Mutating a minibinder against a MarR family regulator

The target is a MarR family transcriptional regulator from Xanthomonadaceae.

Target sequence: MRVQNETPGVPASGCSCHRLRKIARLMTQRYDRALAPAGINVNQYAILRHARGQPQTVGALARSLGMERSTLSRDLGHLVAAGWVCLQRDPDDARQRRVEMRPAGDAVLRVAEPLWRATQLQIEALMGVDEVGRLHAVLDRATRTLAA

Starting binder sequence: GNSSPISEFIRLFTEAMEKGDPKAIKELREAASKPAGDDKKLEKELVKKLEKAIRLDRKAVQNNDEKAAQEAAKILSEIGYLLAKLLIRLASQ

Predicted starting complex, target first:
């Protein structure tokens, strides 16, 4: 299937990776700006949302986030320094660490959520709720297909 | 904590943003009516902006009105700014 130019005045690009990186950069900038007053960026917000609940190994958390383990470990260092999570050695396997949410992490997540929600609604207003829904469905399907 | 008046207002505001229904807006408006100094002016402004954003979003969807959609997005950005002011206030308690 060949991809066609859909935007007037912009050179055609068939590279899916380029398109995804461009929109990811624009989305990240918008969410990070909105979340900054809570002292958190959108990557950290996503990590805390996924870490909520029972403690998980770093590997399990990385898989749920679609992140490389080394990248997550670096980001977790910042969350530990903020007091939002802690890392515990697995008592039965010294090679594993478990990520545990701390009360301060829950607190910052609750404060960040209205800021995140307002940004989500802003994007839905600009793009259209149905169009955002179609985007999510395509991205989720692509993630499942390419992660296999 | 979750028991502070600012924290309770933020919780209700988040629910109203998600639901957009008249009952959620009424509860939010009532919470903003109680005496609480300068924070209540900010809370009342947030309620008014949310109500306007909801009306514009409905107009945009029903009429395929791109200008109403852009105006709703601008108001939602202003809401983010005002929520940030409340968060700074909450952090200073």
């Amino acid at each position: 299937m060949r991809v066609q130019n859909e935007t007037p005045g912009v050179p055609a690009s068939g590279c899916s990776c380029h398109r995804l990186r461009k929109i990811a950069r624009l989305m990240t900038q918008r969410y990070d700006r909105a979340l900054a007053p809570a002292g958190i960026n959108v990557n950290q917000y996503a990590i805390l949302r996924h870490a909520r609940g029972q403690p998980q190994t770093v590997g399990a958390l990385a898989r749920s986030l679609g992140m490389e383990r080394s990248t997550l470990s670096r980001d977790l260092g910042h969350l530990v320094a903020a007091g939002w999570v802690c890392l515990q050695r697995d008592p039965d396997d010294a090679r594993q660490r478990r990520v545990e949410m701390r009360p301060a992490g829950d607190a910052v997540l609750r404060v960040a959520e209205p800021l995140w929600r307002a940004t989500q609604l802003q994007i839905e207003a600009l793009m259209g709720v149905d169009e955002v829904g179609r985007l999510h469905a395509v991205l989720d399907r692509a993630t499942r297909t390419l992660a296999a | 904590g979750n028991s502070s008046p600012i924290s309770e207002f933020i919780r209700l505001f988040t629910e109203a943003m998600e639901k957009g229904d008249p009952k959620a807006i009424k509860e939010l408006r009532e919470a903003a009516s109680k005496p609480a100094g300068d924070d209540k002016k900010l809370e009342k402004e947030l309620v008014k902006k949310l109500e306007k954003a909801i009306r514009l979003d409905r107009k945009a969807v029903q009429n395929n009105d791109e200008k109403a959609a852009q105006e709703a997005a601008k108001i939602l950005s202003e809401i983010g700014y005002l929520l940030a002011k409340l968060l700074i206030r909450l952090a200073s308690q």

All structures and binding changes described here were predicted computationally, and none was confirmed by measurement.

The first variant changed glycine 80 to isoleucine in the binder's fourth helix, where the glycine only grazed the target's Leu115. Predicted affinity increased, and this variant became the working design. Ile80 packed against the target's Ala34, Ala118 and Thr119, probably filling space that glycine, with no side chain, had left empty. Elsewhere, the binder's Thr14 met the target's Glu113, and its Ser77 formed a hydrogen bond to Gln122.

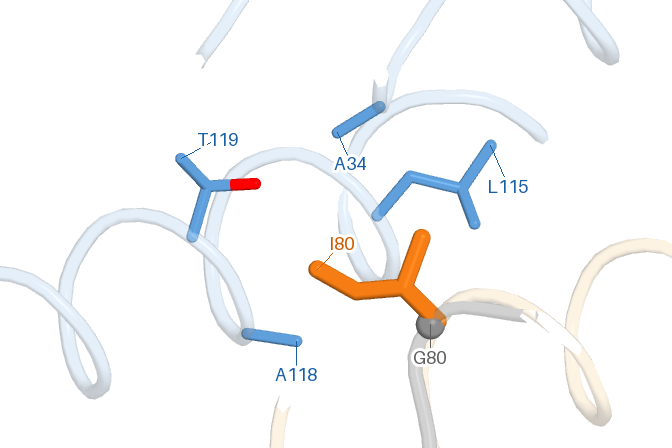
Glycine 80 to isoleucine beside Ala34, Leu115, Ala118 and Thr119, with the old residue gray, the new one orange and the target's residues blue. In every panel, a dashed line is a polar contact in that particular model; some don't hold up in repeat predictions, and the text doesn't count them.

Two mutations in the binder's first helix followed: threonine 14 to asparagine and glutamate 18 to arginine. Thr14 had rested against the target's Glu113, and Glu18 against its Arg117. The pair was predicted to stabilize the complex, and both were kept. Asn14 packed against Glu113, Pro114 and Arg117 and hydrogen-bonded to Arg117, while Arg18 lay against Arg117 despite their like charges. The asparagine's amide seems the likelier source of the gain, although neither mutation was tested alone.

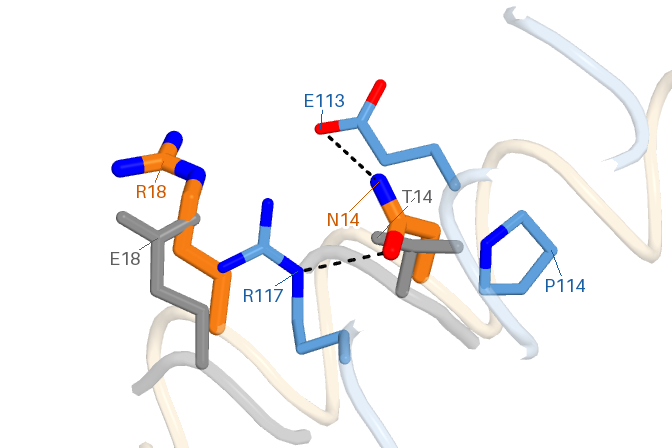
Threonine 14 to asparagine and glutamate 18 to arginine, with the target's Glu113, Pro114 and Arg117.

The next variant combined methionine 17 to isoleucine, arginine 18 to aspartate and alanine 73 to tyrosine. Met17 had lain across the target's Pro114, Arg117, Ala118 and Leu121, Arg18 against Arg117, and Ala73 against Leu126, with a backbone hydrogen bond to Gln122. Predicted affinity decreased sharply, and the mutations were dropped. No reliable bound arrangement emerged. Isoleucine's early branch or tyrosine's bulk may have fitted poorly, but the three effects could not be separated.

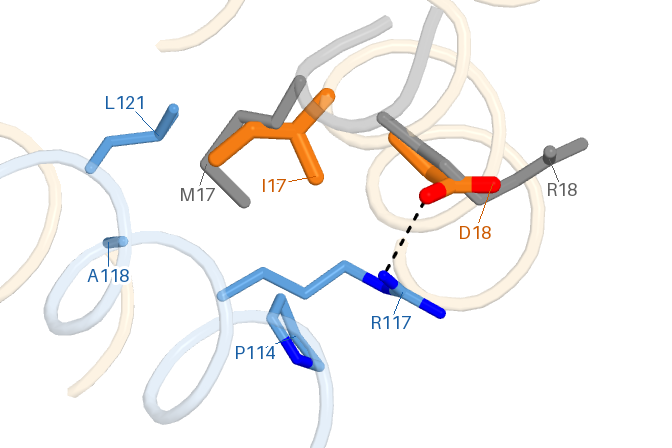
Methionine 17 to isoleucine and arginine 18 to aspartate, with the target's Pro114, Arg117, Ala118 and Leu121.

Alanine 91 to lysine altered a position in the fourth helix that had no consistent contact with the target. Predicted affinity was essentially unchanged, so the working design kept its alanine. Lys91 only brushed the target's Ala38, which suggests that this position lies at the rim of the interface, where a longer side chain finds little to hold.

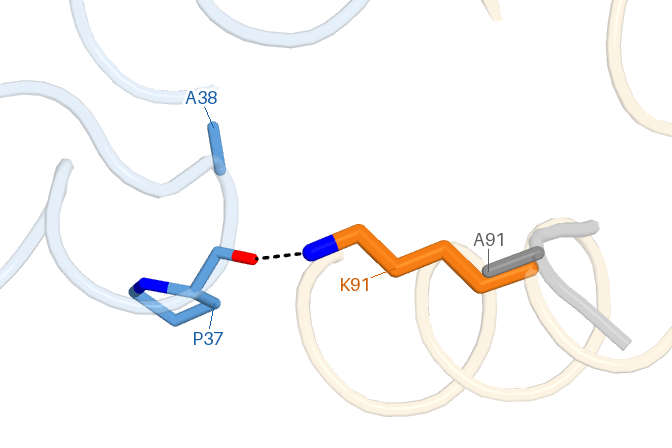
Alanine 91 to lysine, with the target's Pro37 and Ala38.

Isoleucine 80 to valine shortened the binder side chain that packed against the target's Ala34 and Ala118. This was predicted to destabilize the complex severely, and Ile80 stayed. The variant could not be placed on the target with confidence. Isoleucine's extra carbon may be needed to reach the small target side chains, although lost reach alone does not explain so large a drop, since glycine had allowed a bound model.

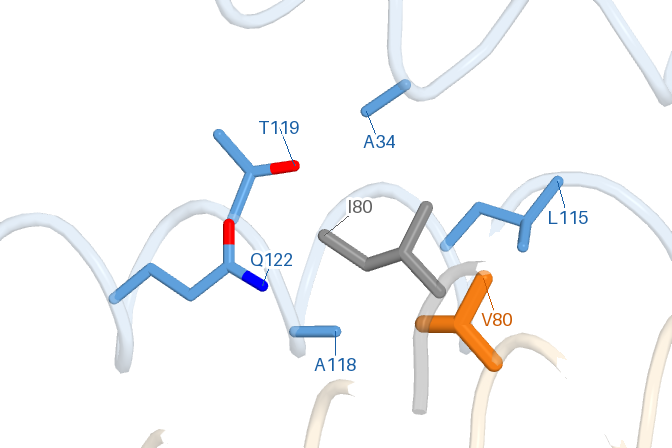
Isoleucine 80 to valine, with the target's Ala34, Leu115, Ala118, Thr119 and Gln122.

In the first helix, serine 7 to valine was paired with isoleucine 10 to leucine. Ser7 had no lasting target contact, while Ile10 touched the target's Pro114. Predicted affinity rose, and both mutations entered the working design. Val7 remained out of contact, but Leu10 reached Val111 as well as Pro114, and the binder's Leu87 gained contacts with the target's Pro37 and Ala38. Leucine branches farther from the backbone than isoleucine, which may suit this nonpolar patch, though Val7 could have helped indirectly.

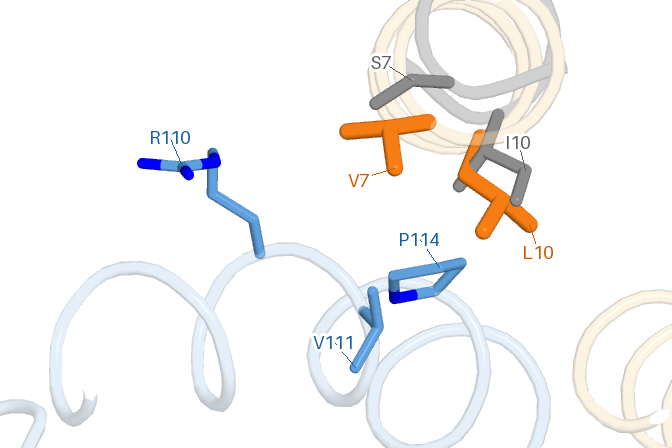
Isoleucine 10 to leucine and serine 7 to valine, with the target's Arg110, Val111 and Pro114.

Alanine 84 to leucine enlarged a residue of the fourth helix that sat against the target's Pro37. The result was a large decrease in predicted affinity, and the alanine was retained. Leu84 still touched only Pro37, while the binder's Leu87 lost its contact with the target's Leu115. The added bulk probably wedged the surfaces apart where they already fitted closely.

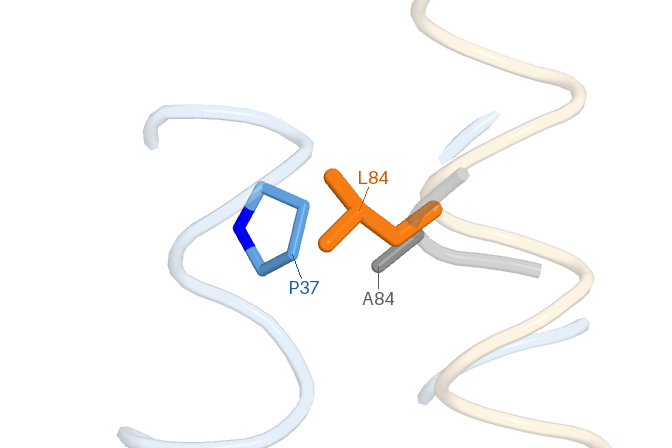
Alanine 84 to leucine, with the target's Pro37.

Leucine 76 to phenylalanine placed an aromatic ring where the binder's leucine had packed against the target's Leu121 and Gln122. The predicted stability of the complex stayed about the same, and the mutation was not adopted. Phe76 kept both partners, and the binder's Ile80 picked up a contact with the target's Thr119. The site apparently had room for a ring without gaining much from it.

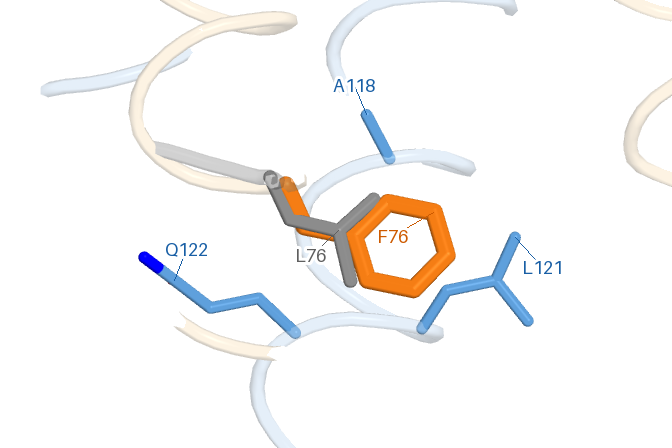
Leucine 76 to phenylalanine, with the target's Ala118, Leu121 and Gln122.

Glutamine 70 to tryptophan and leucine 87 to tryptophan were then made together in the fourth helix. Gln70 had no regular partner on the target, whereas Leu87 nestled among its Pro37, Ala38, Val111 and Leu115. Predicted affinity fell steeply, and the working design stood. The modelling gave no trustworthy complex. A rigid double ring was plausibly too large for the space at position 87, but Trp70 may have shared the blame.

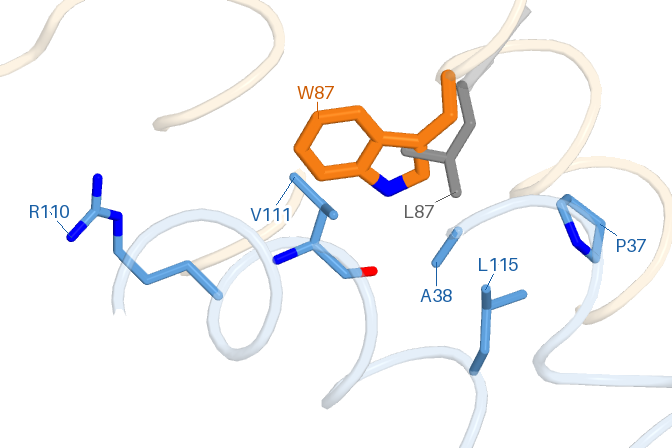
Leucine 87 to tryptophan, with the variant overlaid on the earlier design's pose beside the target's Pro37, Ala38, Arg110, Val111 and Leu115.

Another variant carried proline 5 to leucine, methionine 17 to leucine and leucine 87 to isoleucine. Pro5 made no sustained target contact, Met17 covered the target's Pro114, Arg117, Ala118 and Leu121, and Leu87 met Pro37, Ala38, Val111 and Leu115. Predicted affinity hardly moved, and none of the three was carried forward. Leu5 stayed clear of the target, Leu17 kept all of methionine's partners, and Ile87 lost only Ala38, while the binder's Ile80 touched Thr119. Nonpolar residues of similar size seemed acceptable at positions 17 and 87, unless opposing effects cancelled.

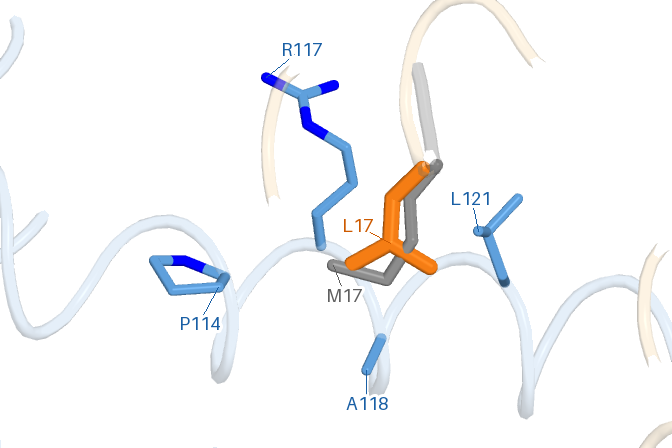
Methionine 17 to leucine, with the target's Pro114, Arg117, Ala118 and Leu121.

Methionine 17 to leucine was also combined with leucine 83 to phenylalanine. Both original residues touched the target's Pro114, with Met17 extending to Arg117, Ala118 and Leu121, and Leu83 to Leu115. This pair was predicted to destabilize the complex strongly and was set aside. No convincing bound structure was found. Because Leu17 had been tolerated in the preceding variant, suspicion fell on Phe83, whose ring may have crowded the middle of the interface.

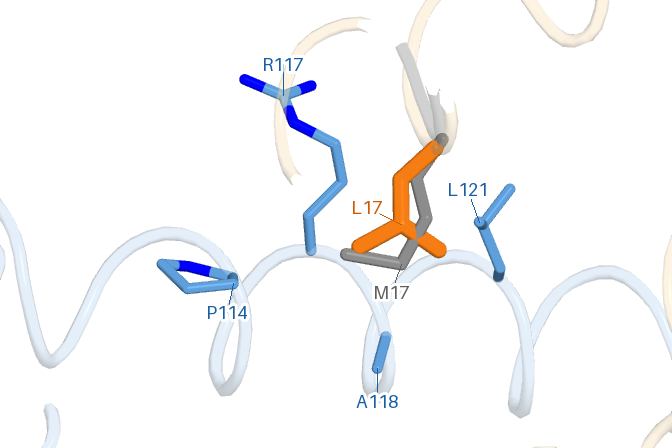
Methionine 17 to leucine, shown among the target's Pro114, Arg117, Ala118 and Leu121.

Asparagine 14 to serine came with alanine 69 to glutamate. In the working design, Asn14 hydrogen-bonded to the target's Glu113 and Arg117 and packed against both and Pro114, while Ala69 skimmed Ala125. Predicted affinity dropped greatly, so neither mutation was kept. Ser14 touched only Pro114, and Glu69 made glancing contact with Ala125 and Gly128. New contacts from the binder's Leu76 to Ala118 and Ile80 to Thr119 did not compensate. Serine was probably too short to bridge the two charged residues, although Glu69 may also have carried a cost.

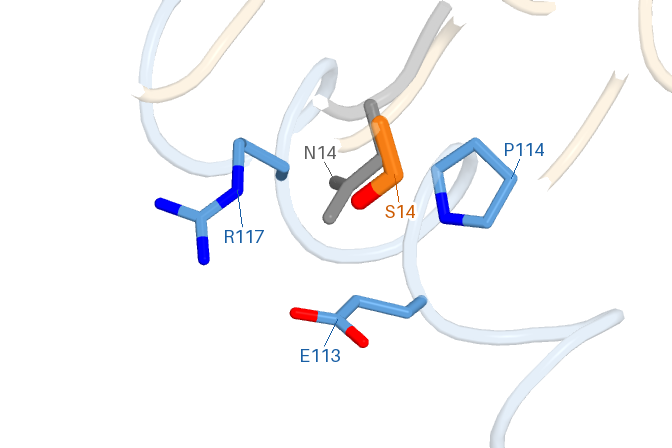
Asparagine 14 to serine, with the target's Glu113, Pro114 and Arg117.

The same positions were changed again, by asparagine 14 to leucine and alanine 69 to methionine, replacing the hydrogen-bonding partner of the target's Glu113 and Arg117 and the residue that skimmed Ala125. A large loss of affinity was predicted, and the working design remained as it was. The binder's placement became uncertain. Leucine is close to asparagine in size, but its side chain cannot form hydrogen bonds. Together with the serine result, this suggested a need for both reach and polarity at position 14, though position 69 changed each time too.

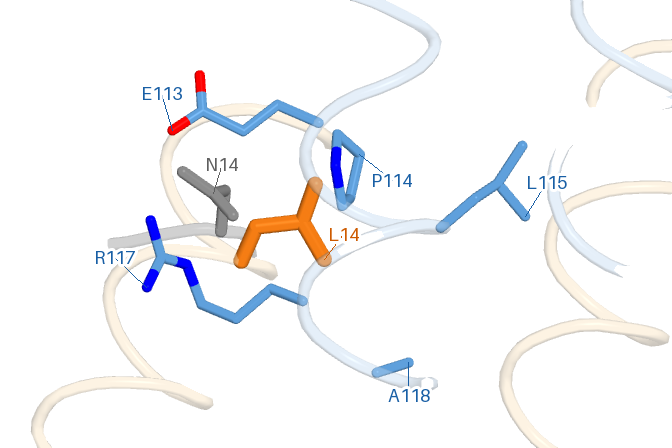
Asparagine 14 to leucine, with the variant overlaid on the earlier design's pose beside the target's Glu113, Pro114, Leu115, Arg117 and Ala118.

Alanine 73 to valine was tested alongside leucine 87 to glutamine. Ala73 had touched the target's Leu126, and Leu87 its Pro37, Ala38, Val111 and Leu115. The complex was predicted to be much less stable, and both mutations were discarded. Val73 packed against Gln122, Ala125 and Leu126 and made a backbone hydrogen bond to Gln122. Gln87 hydrogen-bonded to the backbone of Val111 and still touched Val111 and Leu115, but lost Pro37 and Ala38. Burying a polar amide in nonpolar surroundings may have cost more than these bonds returned, and crowding by Val73 could not be excluded.

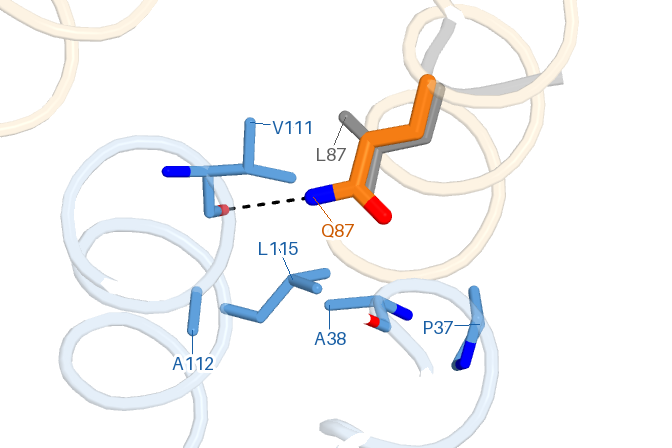
Leucine 87 to glutamine, with the target's Pro37, Ala38, Val111, Ala112 and Leu115.

Arginine 11 to glutamate, glutamine 62 to glutamate and leucine 76 to tyrosine altered the binder's first, third and fourth helices, respectively. Arg11 and Gln62 had no persistent target contacts, while Leu76 lay against the target's Leu121 and Gln122. Predicted affinity increased, and all three joined the working design. Glu11 formed a salt bridge with the target's Arg110, Glu62 stayed out of contact, and Tyr76 kept leucine's partners. Since a ring at position 76 had earlier made little difference, the new charge pair is the most plausible explanation, though it was not tested separately.

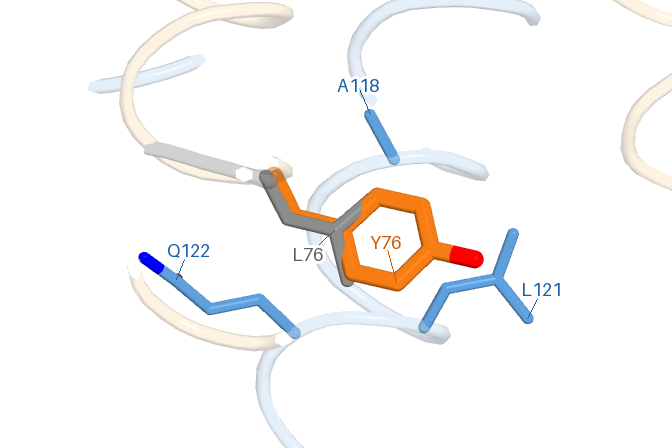
Leucine 76 to tyrosine, with the target's Ala118, Leu121 and Gln122.

Leucine 10 to isoleucine was combined with leucine 83 to serine. Leu10 had packed against the target's Val111 and Pro114, and Leu83 against Pro114 and Leu115. Predicted affinity decreased heavily, and both leucines stayed. The variant yielded no dependable bound model. Isoleucine had supported a complex in the starting binder, so the greater harm probably came from small, polar Ser83 leaving a nonpolar surface uncovered.

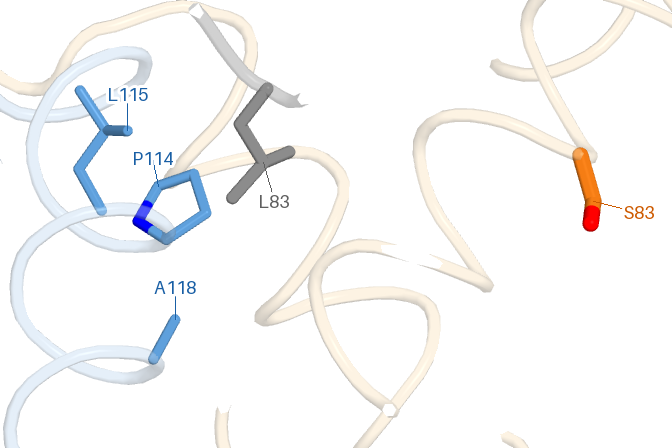
Leucine 83 to serine, with the variant overlaid on the earlier design's pose beside the target's Pro114, Leu115 and Ala118.

The best design overall carried Val7, Leu10, Glu11, Asn14, Arg18, Glu62, Tyr76 and Ile80. Its interface was modelled with confidence, and its predicted affinity was far higher than that of the starting binder.

Final binder sequence: GNSSPIVEFLELFNEAMRKGDPKAIKELREAASKPAGDDKKLEKELVKKLEKAIRLDRKAVENNDEKAAQEAAKIYSEIIYLLAKLLIRLASQ

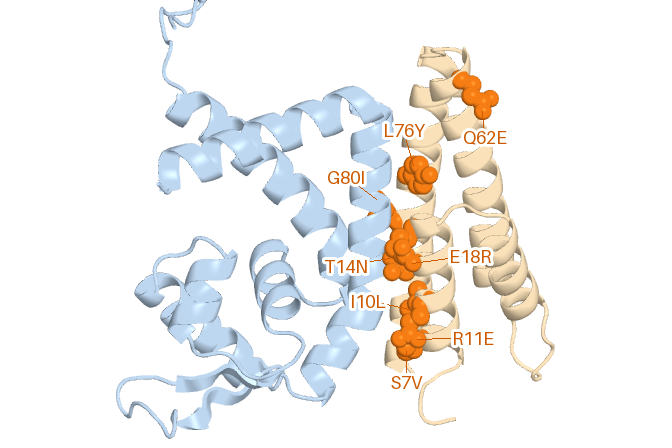
The whole final complex, with the target pale blue, the binder pale orange and the side chains that differ from the start as orange spheres.

For this target, the predictions favor a closely fitted nonpolar core supplied by the binder's first and fourth helices. Isoleucine at position 80, against the target's Ala34, Ala118 and Thr119, has the clearest support. Around it, the models favor leucine at 10 and 83 beside the target's Pro114, methionine or leucine at 17 across Pro114 to Leu121, and leucine or isoleucine at 87 near Pro37 and Val111. Position 76 accepts leucine or an aromatic ring, while alanine suits 84 and probably 73. At the polar edges, the favored design pairs the binder's Glu11 with the target's Arg110, Asn14 with Glu113 and Arg117, and Ser77 with Gln122.

The predictions argue against shortening Ile80 or enlarging Ala84. Less certainly, because these mutations came in combinations, they also disfavor aromatic or polar side chains at 83 and 87 and the loss of Asn14's hydrogen bonds.